# Side-chain replacements in a nanobody against a Bacteroidales Arm DNA-binding domain

A loop tryptophan was the most distinctive residue of the site studied on the target, an Arm DNA-binding domain-containing protein from Bacteroidales. The site also included tyrosines, a methionine and several basic side chains. All structures and all effects on binding were computed, not measured.

Target sequence: MSTTVNVVCYKSKVLKNNESPLMIRVCKDWKMKYQSLGISILPKYWDFKANKPTSKCPNKEYTERLIAEKVKVYTDKVIGFKSQEKNLQQLL

Starting nanobody sequence: DVQLQESGGGLVQAGGSLRLSCAASGSTDDLLNMGWWRQAPGKEREFVARIDFNDFALLADSVKGRFTISIDSAENTLALQMNRLKPEDTAVYYCFADDGNEYWGQGTQVTVSS

In silico complex, binder last:
Amino acid sequence: MSTTVNVVCYKSKVLKNNESPLMIRVCKDWKMKYQSLGISILPKYWDFKANKPTSKCPNKEYTERLIAEKVKVYTDKVIGFKSQEKNLQQLL
Amino acid sequence: DVQLQESGGGLVQAGGSLRLSCAASGSTDDLLNMGWWRQAPGKEREFVARIDFNDFALLADSVKGRFTISIDSAENTLALQMNRLKPEDTAVYYCFADDGNEYWGQGTQVTVSS
């Protein structure tokens, strides 16, 4: 029974600055839960196949590092509750 | 605040195909994914498939290779293409949608005769 975590650009939502929010998608036992990373990107700078910024993304390396930091904070929170029999629904 | 309407159910012979559709209306801007569950008489509702608006799909093992799920994000219309149908696929098929809350359709009957 595995939990998968992916960063996704939620392209169907467009914010005031024409960017789309980046979210964590968590899948477990046919359930999908989403949590905002609190950051956004123009969809044209997001690679929807690889789920990472494209080569043309301004400040790409900084953006990738920021994404990784936000994901780590979230996954540490989720992983830390795993051994206490908590489920992802309670965190989301 | 989200209303779901299924269509496309019916009676089909084993080995045949059906295409189910589900139209979402109302407050749909925050939908995250949509999917299908089914319920045969006397059984609990079971998962069939779900897909998000980035085309990431999950399918139950019992339908992999036979069913395909797709979504038209411009029209908020969900589809389930069901091929090589078996009598065990007979059930009421329910559309669901998820924006943090779950919404359910009324269901459409699929009957597969042997």
């Amino acid at each position: 029974m595995s939990t998968t975590v992916n960063v996704v650009c939620y392209k169907s939502k467009v914010l005031k600055n024409n960017e789309s929010p980046l979210m964590i998608r968590v899948c477990k036992d046919w359930k999908m839960k989403y949590q905002s990373l609190g950051i956004s990107i123009l969809p044209k700078y997001w690679d929807f196949k690889a789920n990472k910024p494209t080569s043309k993304c301004p400040n790409k390396e900084y953006t990738e590092r920021l994404i990784a930091e936000k994901v780590k904070v979230y996954t540490d929170k989720v992983i830390g509750f795993k051994s206490q029999e908590k489920n992802l629904q309670q965190l989301l | 605040d989200v209303q779901l309407q299924e269509s496309g159910g019916g009676l089909v012979q084993a080995g045949g195909s059906l295409r189910l559709s589900c139209a979402a209306s109302g407050s749909t801007d925050d939908l995250l994914n949509m999917g299908w569950w089914r319920q045969a008489p006397g059984k609990e509702r079971e998962f069939v498939a779900r897909i998000d608006f980035n085309d990431f799909a999950l399918l139950a093992d019992s339908v992999k290779g036979r069913f395909t799920i797709s979504i038209d994000s411009a029209e908020n219309t969900l589809a389930l293409q069901m091929n090589r149908l078996k009598p065990e696929d007979t059930a009421v098929y329910y559309c669901f949608a998820d924006d943090g809350n779950e919404y359910w359709g009324q269901g459409t009957q699929v009957t597969v005769s042997s």

Residues are numbered sequentially along each chain, without an antibody numbering scheme. In the starting model, the binder's CDR1 faced target Y10, K13, M32 and Y34, while CDR2 reached target C9, R25, C27, W30, M32 and Y34. Each variant was compared with the working design, the best obtained up to that point.

## L32A

Introduced into the starting design, L32A loosened predicted binding. This CDR1 leucine had rested against target Y10 and Y34, whereas the alanine variant could not be placed reliably on the target. A methyl group was probably too short to reach the tyrosines.

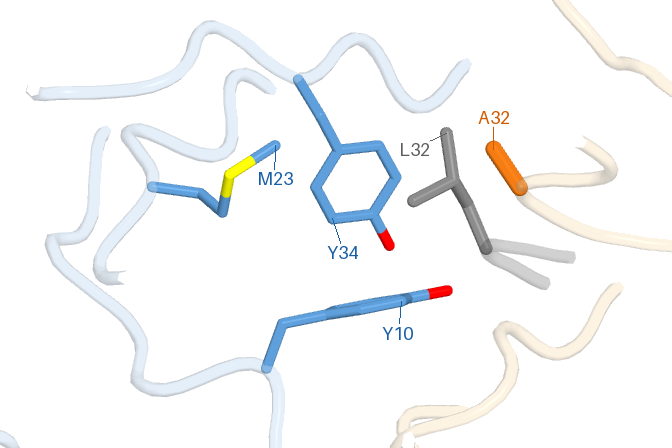
L32A beside target Y10, M23 and Y34, with the old side chain gray, the new one orange and target residues blue, as in all close-ups. Only one of the repeated predictions is pictured each time, with dashes for its possible hydrogen bonds; the text counts only contacts that most of the models share.

## R50M

The R50M variant had stronger predicted binding than the starting design. The CDR2 arginine had touched target M32 and hydrogen-bonded to the backbone of target W30. Methionine gave up that bond and lay against both K31 and M32, where a flexible, neutral chain plausibly suited the lysine better than another positive charge. Binder N33 and F53 gained hydrogen bonds to target M32 and Y10, respectively, although binder L31 lost its bond to Y10. R50M was carried forward.

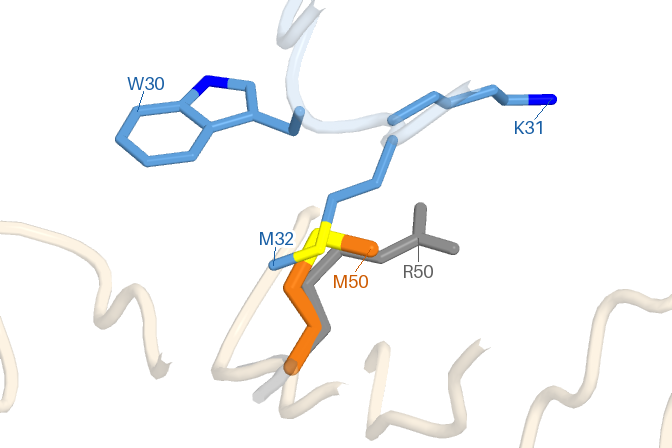
R50M with target W30, K31 and M32.

## F56W

F56W was a predicted loss for binding. The CDR2 phenylalanine had contacted target R25 and M32, but tryptophan kept only R25. Binder N33 also lost its packing against target M32, and binder M50 left target K31. The larger ring appeared to disturb its neighbors, a cost that new contact between binder L58 and target W30 did not offset.

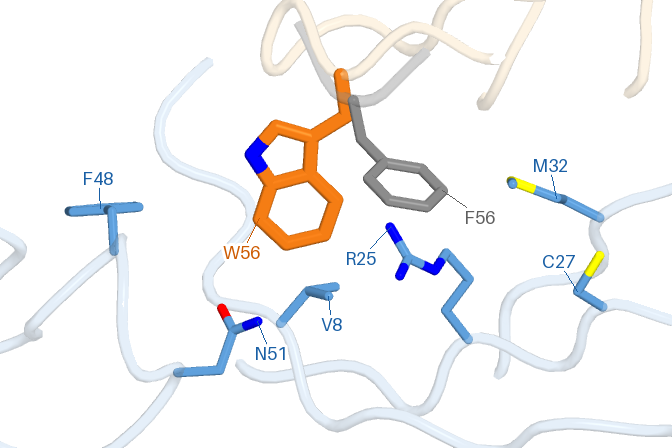
F56W among target V8, R25, C27, M32, F48 and N51.

## L58V+E102V

Built into the working design, L58V+E102V weakened modelled binding. In CDR2, leucine had reached target M1, C27 and M32, while the shorter valine only grazed the last two. In CDR3, replacing glutamate removed a salt bridge to target K31 and left no persistent contact. The bridge from binder D98 to target K33 disappeared too. Either reduced packing or lost charge pairing could have been responsible.

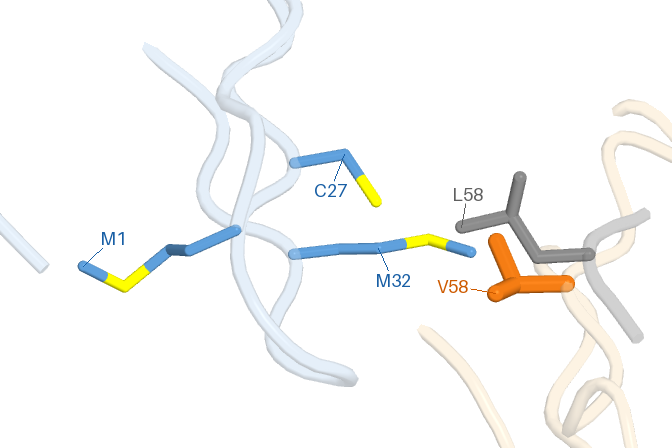
The L58V replacement with target M1, C27 and M32.

## N33M+M50L

For N33M+M50L, computed binding was weaker than that of the working design. Methionine at CDR1 position 33 touched target M32 and Y34 but could not make the asparagine's hydrogen bond to the M32 backbone. Leucine at position 50 retained target M32 and lost K31, and binder E102 lost its salt bridge to that lysine. The added nonpolar contact apparently did not compensate, though the two effects could not be separated.

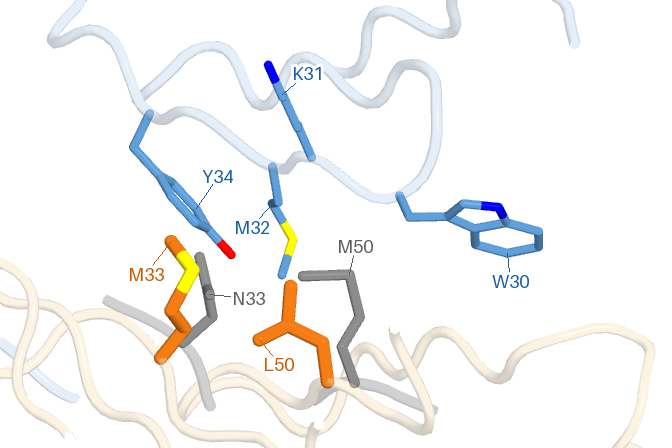
N33M+M50L with target W30, K31, M32 and Y34.

## L58R

L58R was a large predicted loss. Leucine had occupied a nonpolar patch formed by target M1, C27 and M32, and with arginine no dependable complex emerged. A long, positively charged side chain was presumably ill suited to such a patch on an already basic surface.

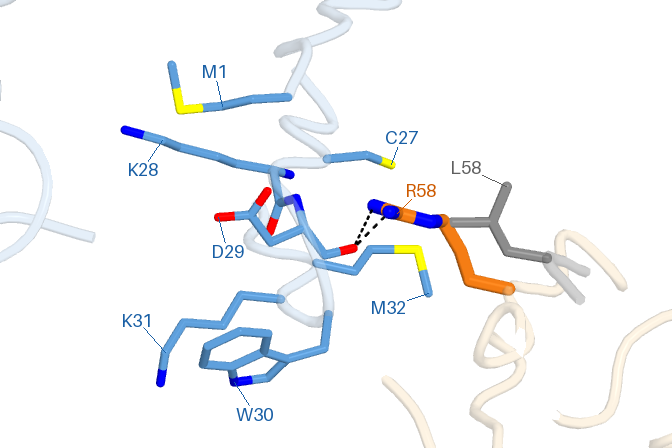
L58R near target M1, C27 and the K28 to M32 segment.

## N54D

Placed in the working design, N54D greatly tightened predicted binding. The CDR2 asparagine had hydrogen-bonded to the backbone of target C9 and K11. Aspartate kept the K11 bond and the packing against Y10 and K11, but exchanged C9 for bonds to both the backbone and side chain of S12. A carboxylate can accept hydrogen bonds from backbone amides and a serine hydroxyl, which probably explained its fit to this lysine-bearing loop. The gain came despite loss of the salt bridge between binder D52 and target R25. N54D joined R50M in the working design.

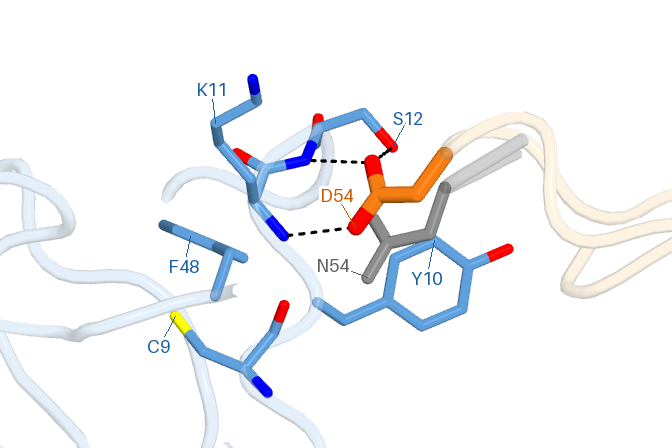
N54D with target C9, Y10, K11, S12 and F48.

## F56I in the R50M+N54D background

The F56I variant was predicted to bind far more weakly than the working design. Phenylalanine had lain against target R25 and M32, whereas isoleucine yielded no trustworthy binding arrangement. Together with the tryptophan result, this suggested that the position needed a flat ring of moderate size, which can pack well against both arginine and methionine.

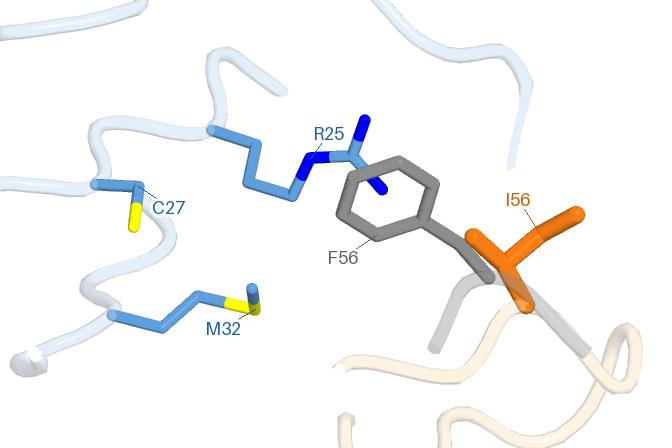
F56I with target R25, C27 and M32.

## L32M

L32M was a loss for computed binding. Like leucine, methionine contacted target Y10 and Y34 and hydrogen-bonded to Y10 through its own backbone. Nearby, binder F53 no longer packed against target Y10. That indirect change may have mattered, but the contacts at position 32 itself did not explain the decline.

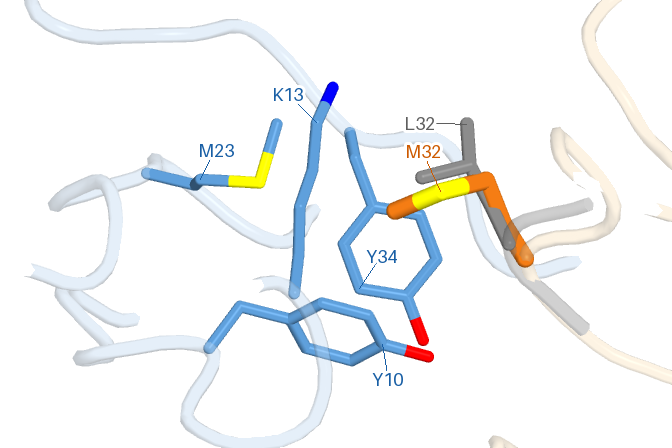
L32M with target Y10, K13, M23 and Y34.

## L32E+D98R

Added to the working design, L32E+D98R sharply loosened predicted binding. Glutamate at position 32 kept the backbone bond to target Y10 and the contact with Y34, but lost the leucine's packing against Y10. In CDR3, arginine replaced a salt bridge to target K33 with a close approach of two positive charges. Binder W37, a framework residue, also left target W30. Repulsion was a plausible contributor, although neither replacement was tested alone in this background.

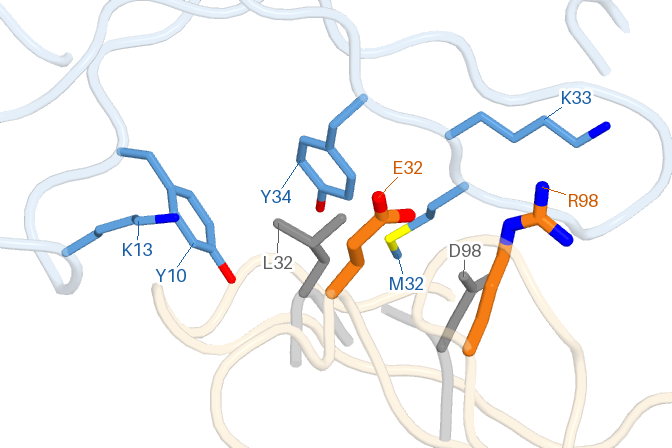
L32E+D98R with target Y10, K13, M32, K33 and Y34.

## M50R

The reversion M50R gave far weaker modelled binding than the working design. Arginine recovered its hydrogen bond to the backbone of target W30 and still touched M32, but lost the methionine's contact with K31. Binder E102 also lost its packing and salt bridge with target K31. Comparisons in both directions thus favored methionine, possibly because arginine disturbed the environment of that lysine.

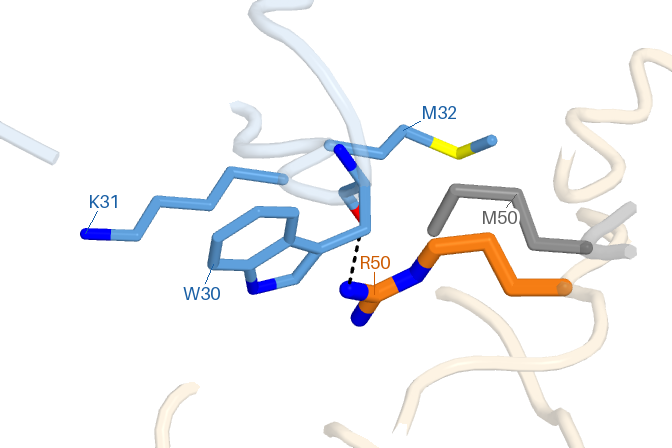
M50R with target W30, K31 and M32.

## L32D+L58I

L32D+L58I was a predicted gain for binding. Aspartate at position 32 gave up packing against target Y10, kept the backbone bond to it and the contact with Y34, and added a salt bridge to K13. Isoleucine at position 58 retained target C27 and exchanged M32 for W30, which binder M50 now reached as well. The new charge pair and the extra packing around the tryptophan could each have helped. Both replacements were carried forward.

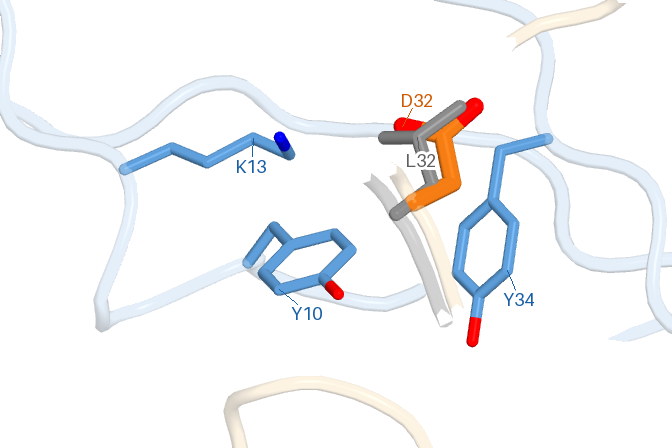
The L32D replacement with target Y10, K13 and Y34.

## F56I in the L32D+R50M+N54D+L58I background

Introduced into the updated working design, F56I again weakened predicted binding severely. The phenylalanine still contacted target R25 and M32, and without it no reliable complex was obtained. The apparent need for this ring had therefore survived the changes at binder positions 32 and 58.

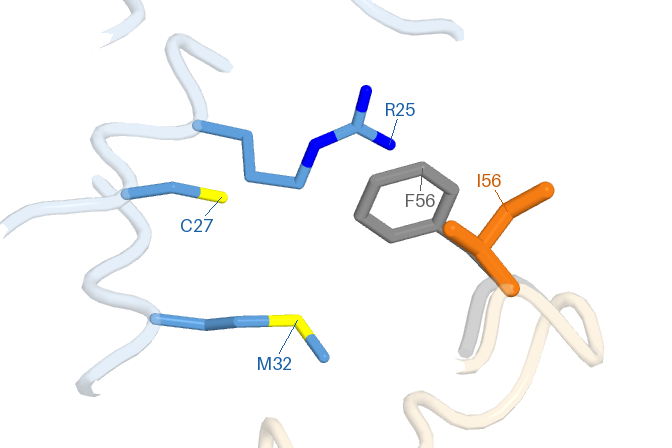
F56I, with the variant superimposed on the earlier design's pose, beside target R25, C27 and M32.

## D54N+I58M

The D54N+I58M variant had far weaker computed binding than the working design. Asparagine returned to the backbone of target C9 and K11, forfeiting the bonds to S12. Methionine at position 58 added target M32 to C27 and W30, but binder M50 lost its own contact with W30. A new salt bridge from binder D55 to target K11 did not compensate. The result agreed with the earlier preference for aspartate at position 54, though I58M may have contributed.

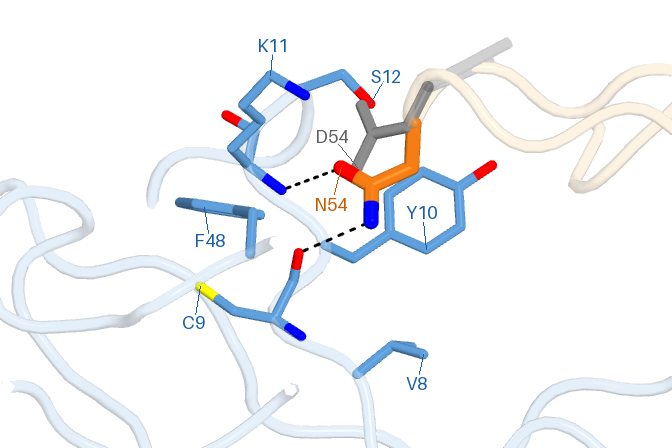
The D54N replacement with target V8, C9, Y10, K11, S12 and F48.

## F53S+E102I

F53S+E102I was a large loss for predicted binding. Binder F53 in CDR2 had packed against target Y10 and hydrogen-bonded through its backbone to Y10 and S12, while binder E102 had formed salt bridges with target K31 and K33. The variant could not be positioned with confidence. It lacked both an aromatic contact and a charge partner for the lysines, so the cause could not be assigned to either.

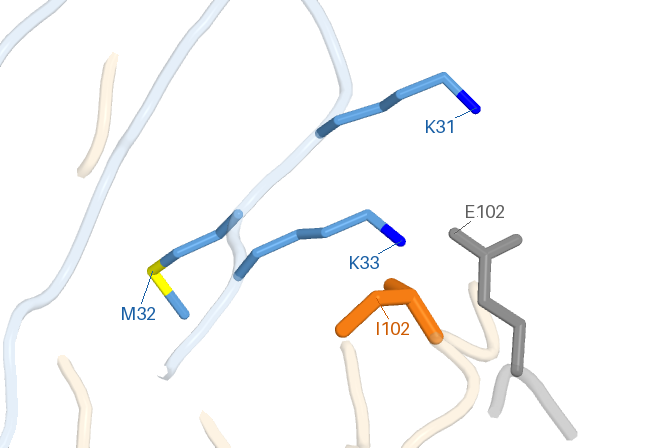
The E102I replacement with target K31, M32 and K33.

## G100V

Made in the working design, G100V greatly loosened modelled binding. The CDR3 glycine had only brushed target K33, and valine made no lasting contact. Binder D99 gained a backbone bond to K33, but in CDR1, binder L31 and D32 lost their bonds to target K13 and Y10, including the salt bridge. Local contacts did not explain so large an effect. Glycine may have allowed a loop conformation that supported the wider interface.

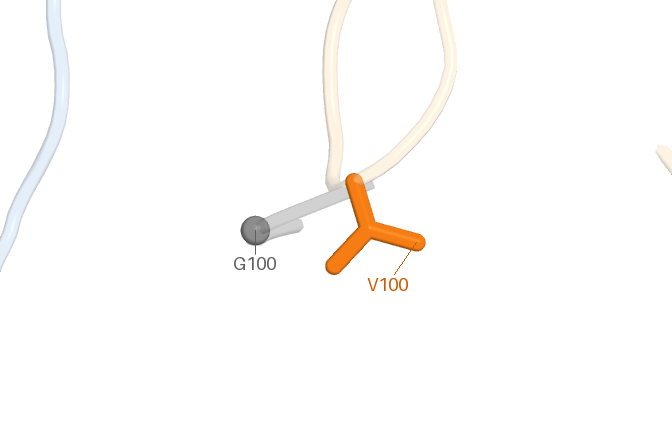
G100V, with no target residue close enough to be drawn.

## D32E

With D32E, predicted binding was far weaker than that of the working design. Glutamate still touched target Y34 but lost both the salt bridge to K13 and the backbone bond to Y10. Neighboring binder L31 lost its bond to target K13 as well. Because the charge was unchanged, the extra methylene probably spoiled the geometry.

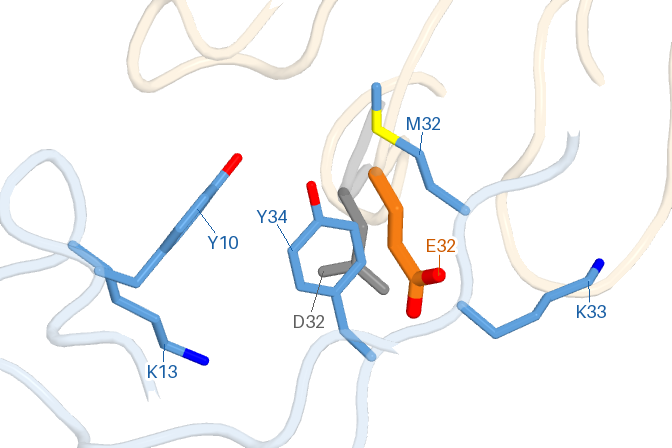
D32E with target Y10, K13, M32, K33 and Y34.

## D98I

D98I was a large predicted loss. The aspartate had packed against target K33 and formed a salt bridge with it, whereas isoleucine touched K31 instead. Binder W37 lost contact with target W30 and K31, and binder N33 with target Y34. This single replacement supported a role for the acid at position 98 in holding CDR3 against the lysine.

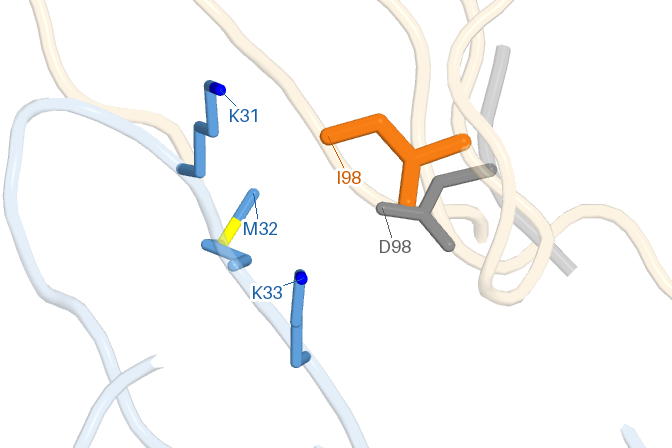
D98I with target K31, M32 and K33.

## Final design

The best design overall carried L32D+R50M+N54D+L58I. Its predicted binding was far stronger than that of the starting nanobody, and its interface was modelled with confidence.

Final nanobody sequence: DVQLQESGGGLVQAGGSLRLSCAASGSTDDLDNMGWWRQAPGKEREFVAMIDFDDFAILADSVKGRFTISIDSAENTLALQMNRLKPEDTAVYYCFADDGNEYWGQGTQVTVSS

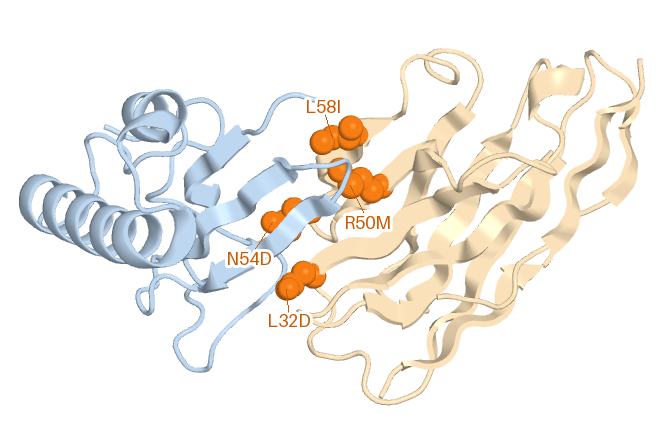
The whole final complex, with the target pale blue, the binder pale orange and side chains that differ from the start as orange spheres.

## What the target favored

The predictions favored well-placed acids along the target's basic surface. Binder D54 hydrogen-bonded to the K11 and S12 loop, D32 paired with target K13, and D98 and E102 engaged target K33, with E102 also reaching K31. The evidence was most direct for positions 54 and 98 and for aspartate over glutamate at 32, since E102 was only ever replaced alongside another residue.

Around target C27, W30 and M32, the models favored nonpolar side chains of particular shapes: methionine at binder position 50, phenylalanine at 56 and leucine or isoleucine at 58, supported by framework W37 and F47. Binder N33 bonded to the target M32 backbone, and binder D52 and F53 contacted target Y10, though none of these three was tested alone.

The predictions argued against arginine at binder positions 50 and 58, and probably 98, against a larger ring or a branched aliphatic chain at 56, and against removing the CDR3 acids. They also favored keeping glycine at 100, despite its minimal contact with the target.